# A nanobody against a Paenibacillus stalk domain-containing protein

A phenylalanine on a strand of this Paenibacillus stalk domain-containing protein offers a binder two things at once: an aromatic ring to lie against and a backbone to hydrogen-bond with. Around it are other hydrophobic side chains and several loops. The binder here was a nanobody, altered step by step, with each design built on and compared with the running best. All structures and effects described are predictions, and none comes from measurement.

Target sequence, possibly a single domain of the protein: MSCVTPVSKQLFVPAKAAFEAKGAKFSADTKVITVTKGSNKLEFPVYKSIATLNGKHSTLNGVIVFNGIDYFVPQQAIDLIQ

Starting nanobody: QVQLVESGGGLVQAGGSLRLSCAASGSTFKILEMGWYRQAPGKQREVVATSTRNGITDYADSVKGRFTISRDNDKNTVDLQMNNLKPEDTADYYCRAFYSLSGGVYALYWGQGTQVTVSS

Structure prediction before any mutation:
């Protein structure tokens, strides 16, 4: 029985509430989440594990998810914007 | 404790059809979203189709009109009907489930995958 990697648990937070709590402006459509704060622009393509801060890529430890009501990001994503 | 089991993969001729199925077990927590992803050799894993608990679906542009996702909330299953298959659809297909856990915590779980090979 092989069970090394079949199920992975990664923690997520509701993106709009979490970024707005940091004073950022949140917008999203079916393709991308956009978060702005001051001169910083952070983007997350939905269903991908990529973040872009002012054009610079980083890799997330989970994919961006939409549940029909809210967008969710891995917890690490919140720290990408100060 | 959460298990996602995919089935239905195999070898099929171009133009043919396959139906993938994924069953989630091992938890009573609510599944907010389920979906199918795929990864071809040498490529990044990409979304194929998603289905939310309240019935919203989304598809990759490359599969629109050919693939149909359906979800059974009572059985915690998600199926992918794949029609008019093309060699470029060849990949490992992975089931994924997004859970609402207790205490306002959310988690994402992946299955082991099932291989689909489309021959010309």
């Amino acid at each position: 029985m092989s069970c090394v990697t079949p199920v992975s648990k990664q923690l997520f937070v509701p993106a709009k509430a979490a970024f707005e709590a940091k004073g950022a402006k949140f917008s999203a459509d079916t393709k991308v989440i956009t978060v702005t704060k001051g001169s910083n622009k952070l983007e997350f393509p939905v269903y991908k594990s990529i973040a872009t801060l002012n054009g610079k890529h980083s890799t997330l430890n989970g994919v961006i998810v939409f549940n029909g009501i809210d967008y969710f990001v891995p917890q690490q994503a919140i720290d990408l914007i100060q | 404790q959460v298990q996602l089991v995919e089935s239905g993969g195999g070898l099929v001729q171009a133009g043919g059809s396959l139906r993938l199925s994924c069953a989630a077990s091992g938890s009573t927590f609510k599944i907010l979203e389920m979906g199918w992803y795929r990864q071809a050799p040498g490529k990044q894993r990409e979304v194929v189709a998603t289905s939310t608990r309240n019935g919203i679906t989304d598809y990759a542009d490359s599969v629109k009109g050919r693939f149909t996702i359906s979800r059974d909330n009572d059985k915690n299953t998600v199926d992918l009907q794949m029609n008019n298959l093309k060699p470029e659809d060849t990949a490992d297909y992975y089931c994924r489930a997004f859970y609402s856990l207790s205490g306002g915590v959310y988690a994402l779980y992946w299955g082991q995958g099932t291989q689909v090979t489309v021959s010309s």

Numbering is sequential along each chain and follows no antibody scheme. Substitutions always refer to the nanobody.

In the starting model, the nanobody's CDR3 covered that phenylalanine, target F12, along with target P14, V65 and F72. CDR2 lay against target Y47 and the loop carrying N67 and G68, while CDR1 reached V65 and N67. Framework residues Y37 and W110 rested on target V63.

## The F12 patch and its borders

With the CDR3 substitutions F98W and L108A, predicted binding weakened relative to the running best, then the starting nanobody. F98 had sat against target F12, V65 and F72, while L108 touched F12 and V65 and made a backbone hydrogen bond with Q10. The design could not be placed reliably on the target. A larger ring may have crowded the patch, or alanine may have left it uncovered.

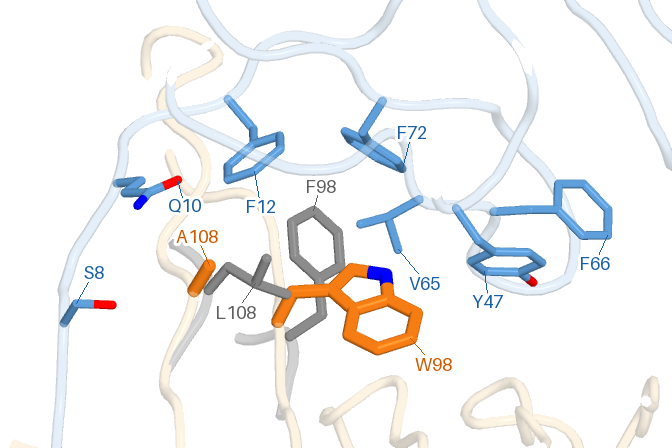
F98W and L108A laid onto the earlier pose near target Q10, F12, V65 and F72, with old side chains gray, new ones orange and target residues blue. These views use one predicted model apiece and draw its polar contacts as dashes; the text goes by what most predictions agree on, which may be fewer bonds.

As a result of E33N in CDR1 and D58S in CDR2, computed affinity decreased. E33 had leaned on target V65, whereas D58 only grazed T30 and Y47. Both substitutions shortened a side chain and removed a negative charge, but no dependable complex emerged to show which mattered.

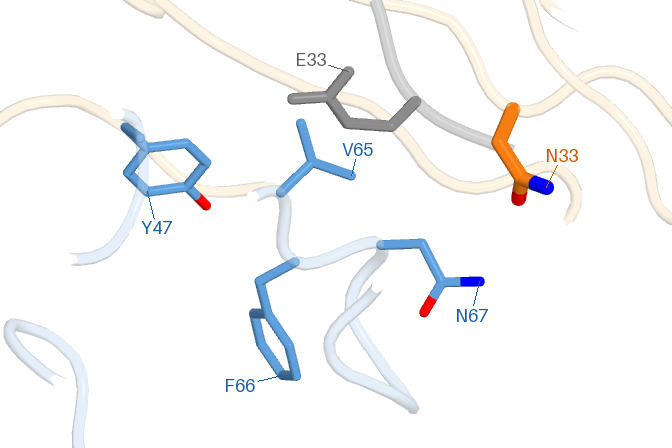
E33N beside target Y47, V65, F66 and N67.

For the design with F98L and L108F, binding was expected to be weaker than the running best's. The ring and the leucine over target F12 and V65 had traded places, and the binding geometry became uncertain. Since composition was unchanged, the position of each shape evidently mattered.

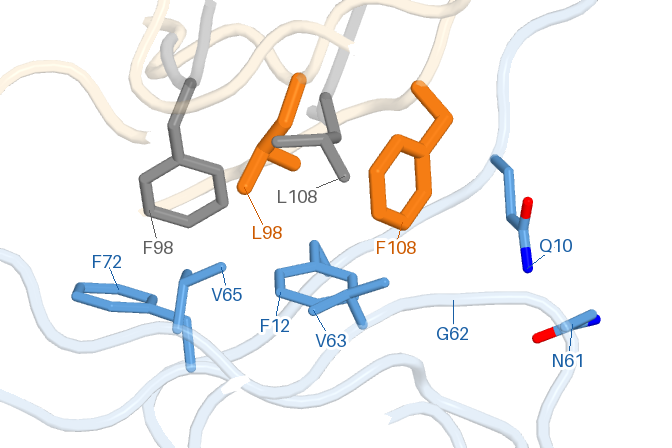
F98L and L108F among target Q10, F12, V63, V65 and F72.

A107V with L108D appeared to leave predicted affinity lower. Binder A107 had touched target K9, and L108 had covered hydrophobic surface. The new contacts could not be trusted, though burying an aspartate's charge beside F12 and V65 would plausibly be costly.

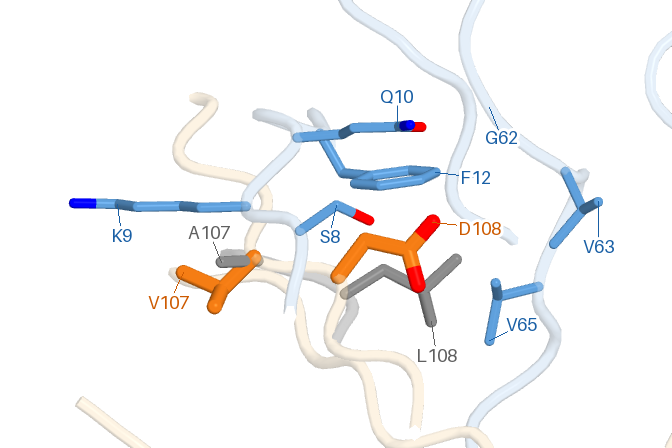
A107V and L108D laid onto the earlier pose near target K9, Q10, F12 and V65.

With D58N and Y109F, predicted binding improved relative to the running best. N58 settled against target Y47, which the aspartate had hardly reached. In CDR3, F109 kept the tyrosine's contact with target K9 and added V7, although binder T50 lost its hydrogen bond to Y47. Removing a charge or a hydroxyl may have eased close packing at these edges. Both substitutions were carried forward, with their separate contributions unknown.

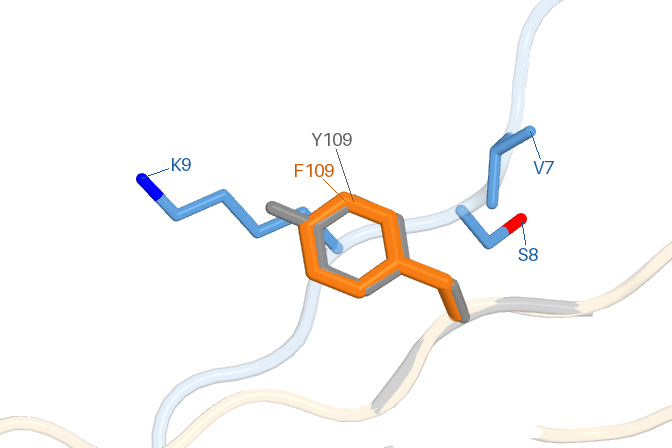
Y109F next to target V7, S8 and K9.

As a result of F98V and Y106V, modelled affinity decreased. Binder Y106 had paired its backbone with target F12 and spread over F12, P14 and F72, alongside F98. No reliable pose was found, and the short valines probably could not cover what the rings had.

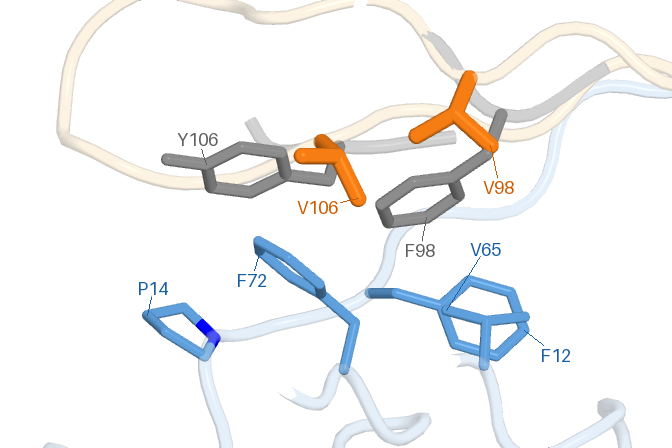
F98V and Y106V facing target F12, P14, V65 and F72.

For the design with I56T and F98Y, binding was expected to be far weaker than the running best's. I56 in CDR2 had rested on target G68, and F98 on the F12 patch. Each substitution brought a hydroxyl to a contact made by a nonpolar side chain, which may have been unfavorable, but the placement was too uncertain to tell.

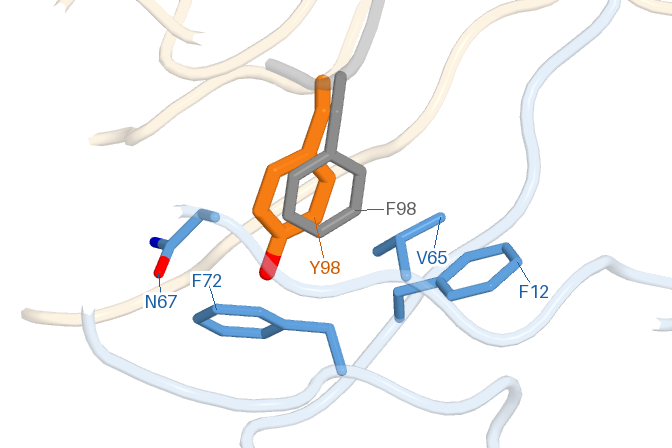
F98Y near target F12, V65, N67 and F72.

## The V63 backbone and CDR3

I31V with L108Q appeared to leave predicted affinity higher. Position 31, in CDR1, had no persistent target contact before or after. Q108 still touched target F12 and formed a hydrogen bond to the backbone of V63, giving up the V65 contact and the backbone bond to Q10. Binder L32 also left target N67. Glutamine may suit this border because its methylenes can lie on a ring while its amide reaches a polar partner, though its effect was not isolated. The pair joined the running best.

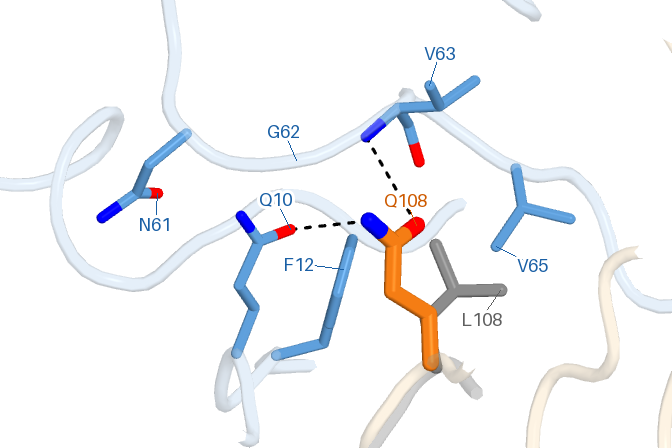
L108Q among target Q10, F12, G62, V63 and V65.

With F98E and Q108M, predicted binding weakened sharply relative to the running best. Glutamate put a charge where the ring had met target F12, V65 and F72, and methionine lacked the amide for bonding to V63. Either could have contributed, and the model gave no trustworthy arrangement to inspect.

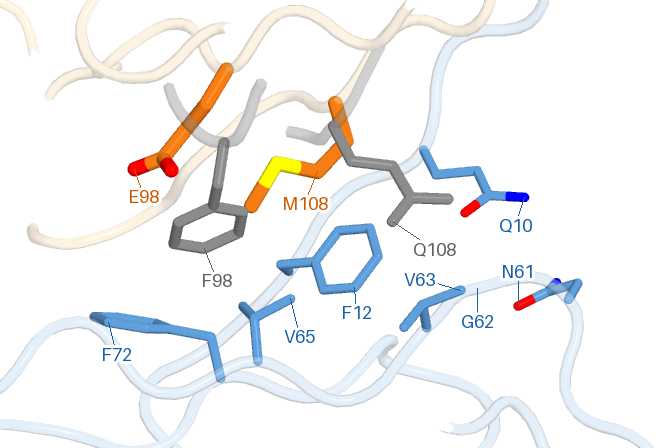
F98E and Q108M near target F12, V63, V65 and F72.

As a result of Y99V alone, computed affinity increased greatly. Neither tyrosine nor valine at this CDR3 position made lasting contact with the target. Elsewhere, however, binder N54 gained a hydrogen bond to the backbone of target G68, and F98 reached N67. The effect was presumably indirect: valine favors an extended backbone and may have helped seat the neighboring loops. This design became the running best.

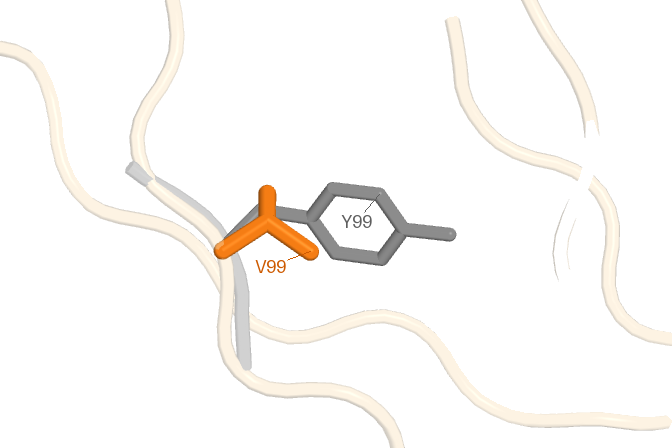
Y99V, with no target residue close enough to be drawn.

## The N67–G68 loop and the surface beside it

For the design with E33N and N54Q, binding was expected to be much weaker than the running best's. N33 stayed on target V65 and bonded to the F66 backbone, and binder Q108 gained a hydrogen bond to Q10. But the longer Q54 lost its hold on G68 and merely brushed N67. Binder T52 and I56 also left G68, and F98 left N67. The new hydrogen bonds apparently did not make up for the loosened loop.

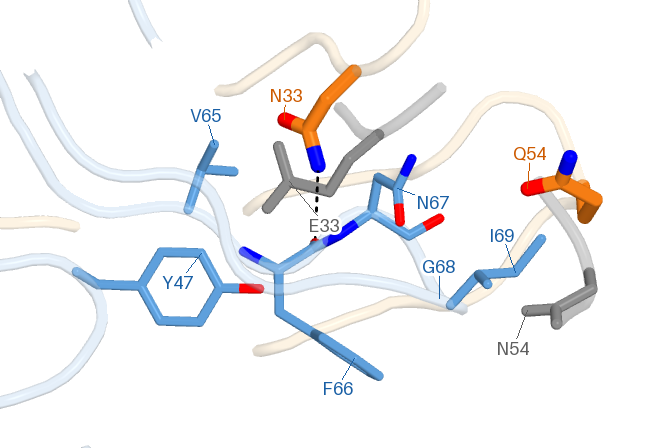
E33N and N54Q along target V65, F66, N67 and G68.

The CDR3 substitutions R96W and Y106F appeared to leave predicted affinity far lower. R96 had lain on target V63 and bonded to its backbone, whereas W96 touched V65 instead. F106 kept the backbone bond to F12 and the packing on F12 and F72, but lost P14. Binder E33 moved from V65 to bond with and lie on Y47, while T52 lost its G68 contact and N54 its hydrogen bond there. The bulky tryptophan may have displaced E33, although the two substitutions could not be disentangled.

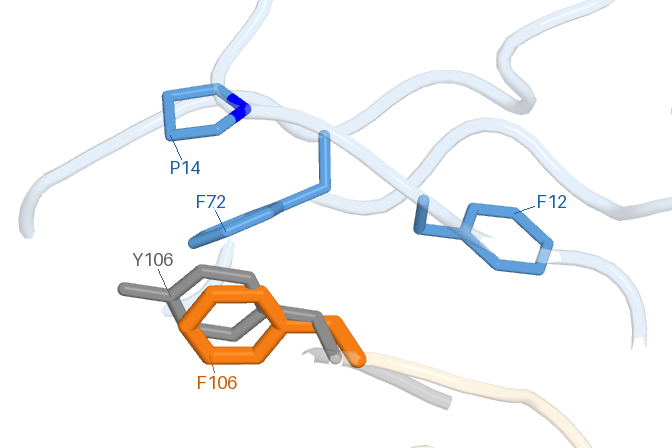
Y106F against target F12, P14 and F72.

With E33N by itself, predicted binding weakened greatly relative to the running best. N33 again kept target V65 and bonded to the F66 backbone, yet the N54 bond to G68 and the F98 contact with N67 disappeared. This substitution was therefore enough to cause a large loss without N54Q. Engaging F66 may have shifted the nanobody out of its better fit on the loop.

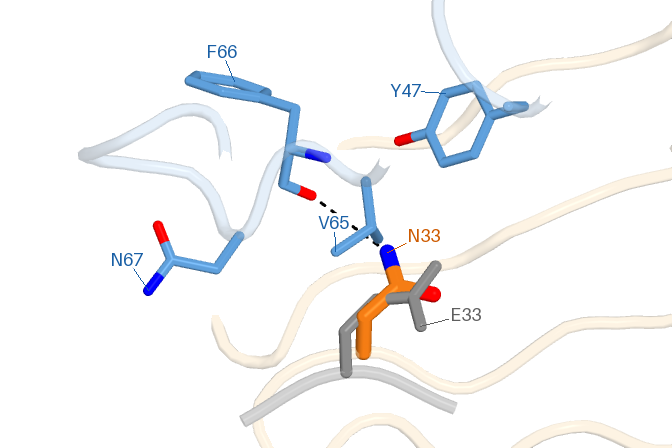
E33N alone, with target Y47, V65, F66 and N67.

As a result of R53Y and Q108A, modelled affinity decreased steeply. R53 in CDR2 had only skimmed target N67, and Y53 found no stable contact. A108 kept F12 and restored the backbone bond with Q10, but lost the packing on Q10 and the bond to V63. Framework W110 also left V63, while binder Q112 bonded to the backbone of target T5. The weakened hold on V63 was a plausible cause, though R53Y may have contributed.

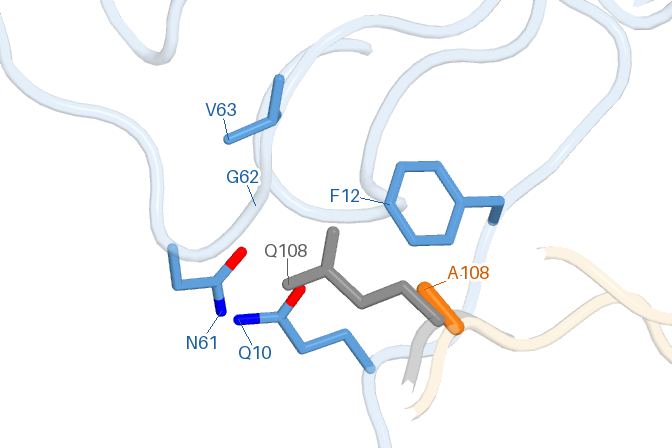
Q108A near target Q10, F12, G62 and V63.

For the T52E design, binding was expected to be far weaker than the running best's. E52 still touched target N67 and G68, so the losses fell on other residues: N54 no longer bonded to G68, I56 left G68, and F98 left N67. Glycine has no side chain and allows a close approach, which a long, charged glutamate probably obstructed.

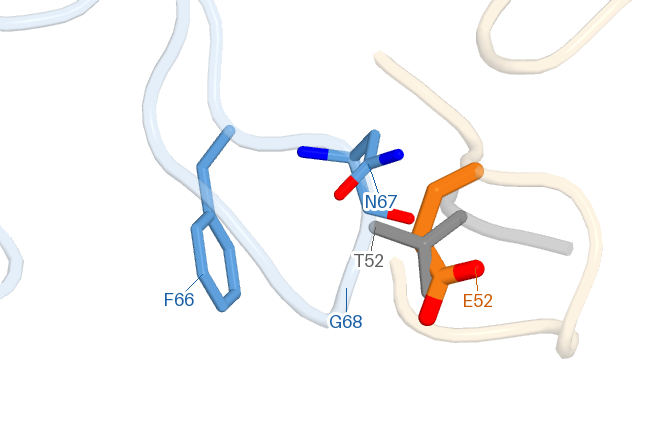
T52E beside target F66, N67 and G68.

E33F with I56T appeared to leave predicted affinity much lower. A rigid ring replaced the flexible glutamate on target V65, and a smaller, more polar residue replaced the isoleucine on G68. With no credible pose for the design, the cause remained open.

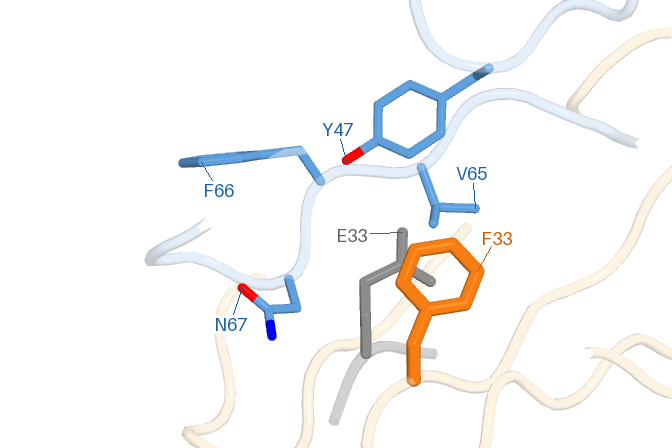
E33F near target Y47, V65, F66 and N67.

With E33Q and T52N, predicted binding weakened markedly relative to the running best. Q33 traded target V65 for a hydrogen bond to the F66 backbone, and N52 kept N67 but lost G68. The N54 bond and I56 contact with G68 also went, as did F98's contact with N67. As with asparagine, an amide at position 33 found F66 while the loop contacts suffered, although here T52N could have been responsible too.

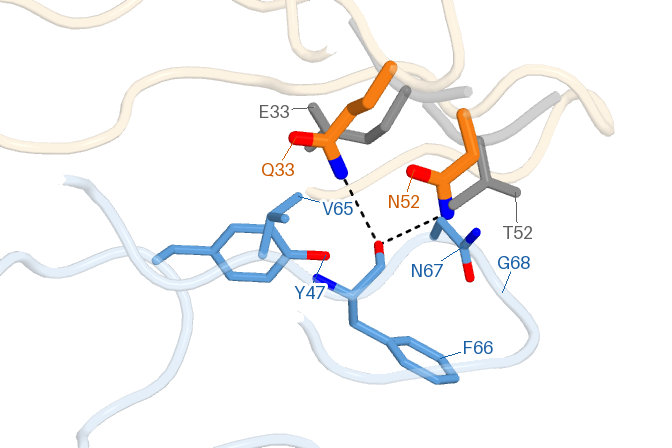
E33Q and T52N along target V65, F66, N67 and G68.

## Where the patch meets the loop

As a result of F98L alone, computed affinity decreased greatly. Leucine still touched target F12, V65 and F72 but fell short of N67. Binder N54 lost its bond to G68, and I56 its packing there. The phenyl ring thus seemed to bridge the hydrophobic patch and the loop, a job that needed more than hydrophobicity.

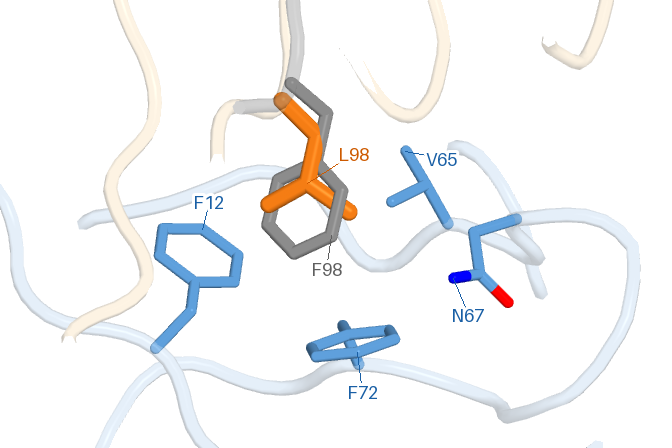
F98L among target F12, V65, N67 and F72.

For the design with R53Y and F98I, binding was expected to be much weaker than the running best's. R53 had been marginal at target N67, whereas F98 had spanned F12, V65, N67 and F72. The design could not be positioned with confidence. Given the leucine result, loss of the ring was the likelier explanation, but R53Y was never tried alone.

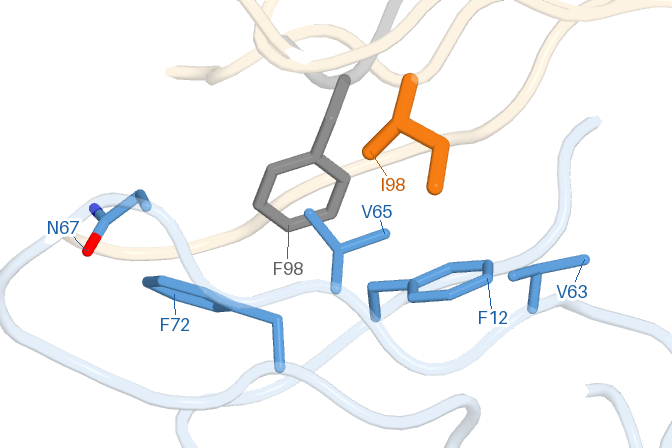
F98I near target F12, V63, V65, N67 and F72.

## What this target wants from a binder

The best design overall carried I31V, D58N, Y99V, L108Q and Y109F. Its interface was modelled with confidence, and it was predicted to bind far better than the starting nanobody.

Final sequence: QVQLVESGGGLVQAGGSLRLSCAASGSTFKVLEMGWYRQAPGKQREVVATSTRNGITNYADSVKGRFTISRDNDKNTVDLQMNNLKPEDTADYYCRAFVSLSGGVYAQFWGQGTQVTVSS

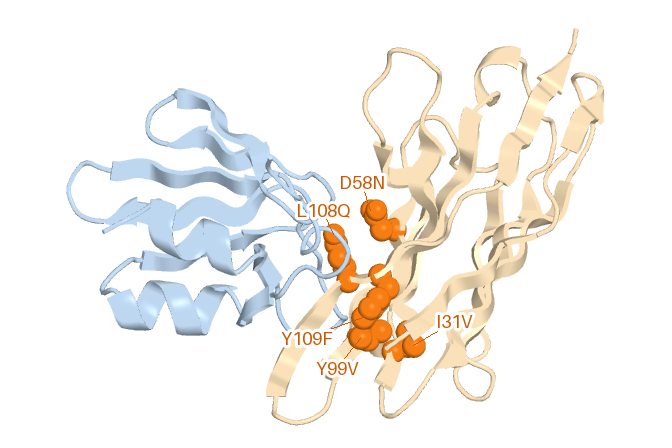
The whole final complex, with the target pale blue, the nanobody pale orange and side chains that differ from the start as orange spheres.

The predictions favored aromatic cover for the target's F12 patch. Binder F98 linked F12, V65 and F72 to N67, and every design replacing it fared worse, though only leucine was tested alone. Binder Y106 covered F12, P14 and F72 and paired with the F12 backbone.

At target V63, they favored long side chains able to hydrogen-bond to the backbone, R96 and Q108, with Y37 and W110 packed alongside. At the N67–G68 loop, they favored a compact T52, an N54 bonded to the G68 backbone and a nonpolar I56, with E33 on nearby V65. Neutral N58 joined binder V47 and T50 on target Y47, though its benefit was seen only together with F109, which had no steady contact in the final model. Away from the target, valine at 99 was strongly preferred to tyrosine.

The predictions argued against losing the ring at 98, putting glutamate at 52 or putting asparagine at 33. Less directly, they argued against acidic residues over the F12 patch. A new hydrogen bond was a poor trade whenever the hold on G68 or V63 loosened with it.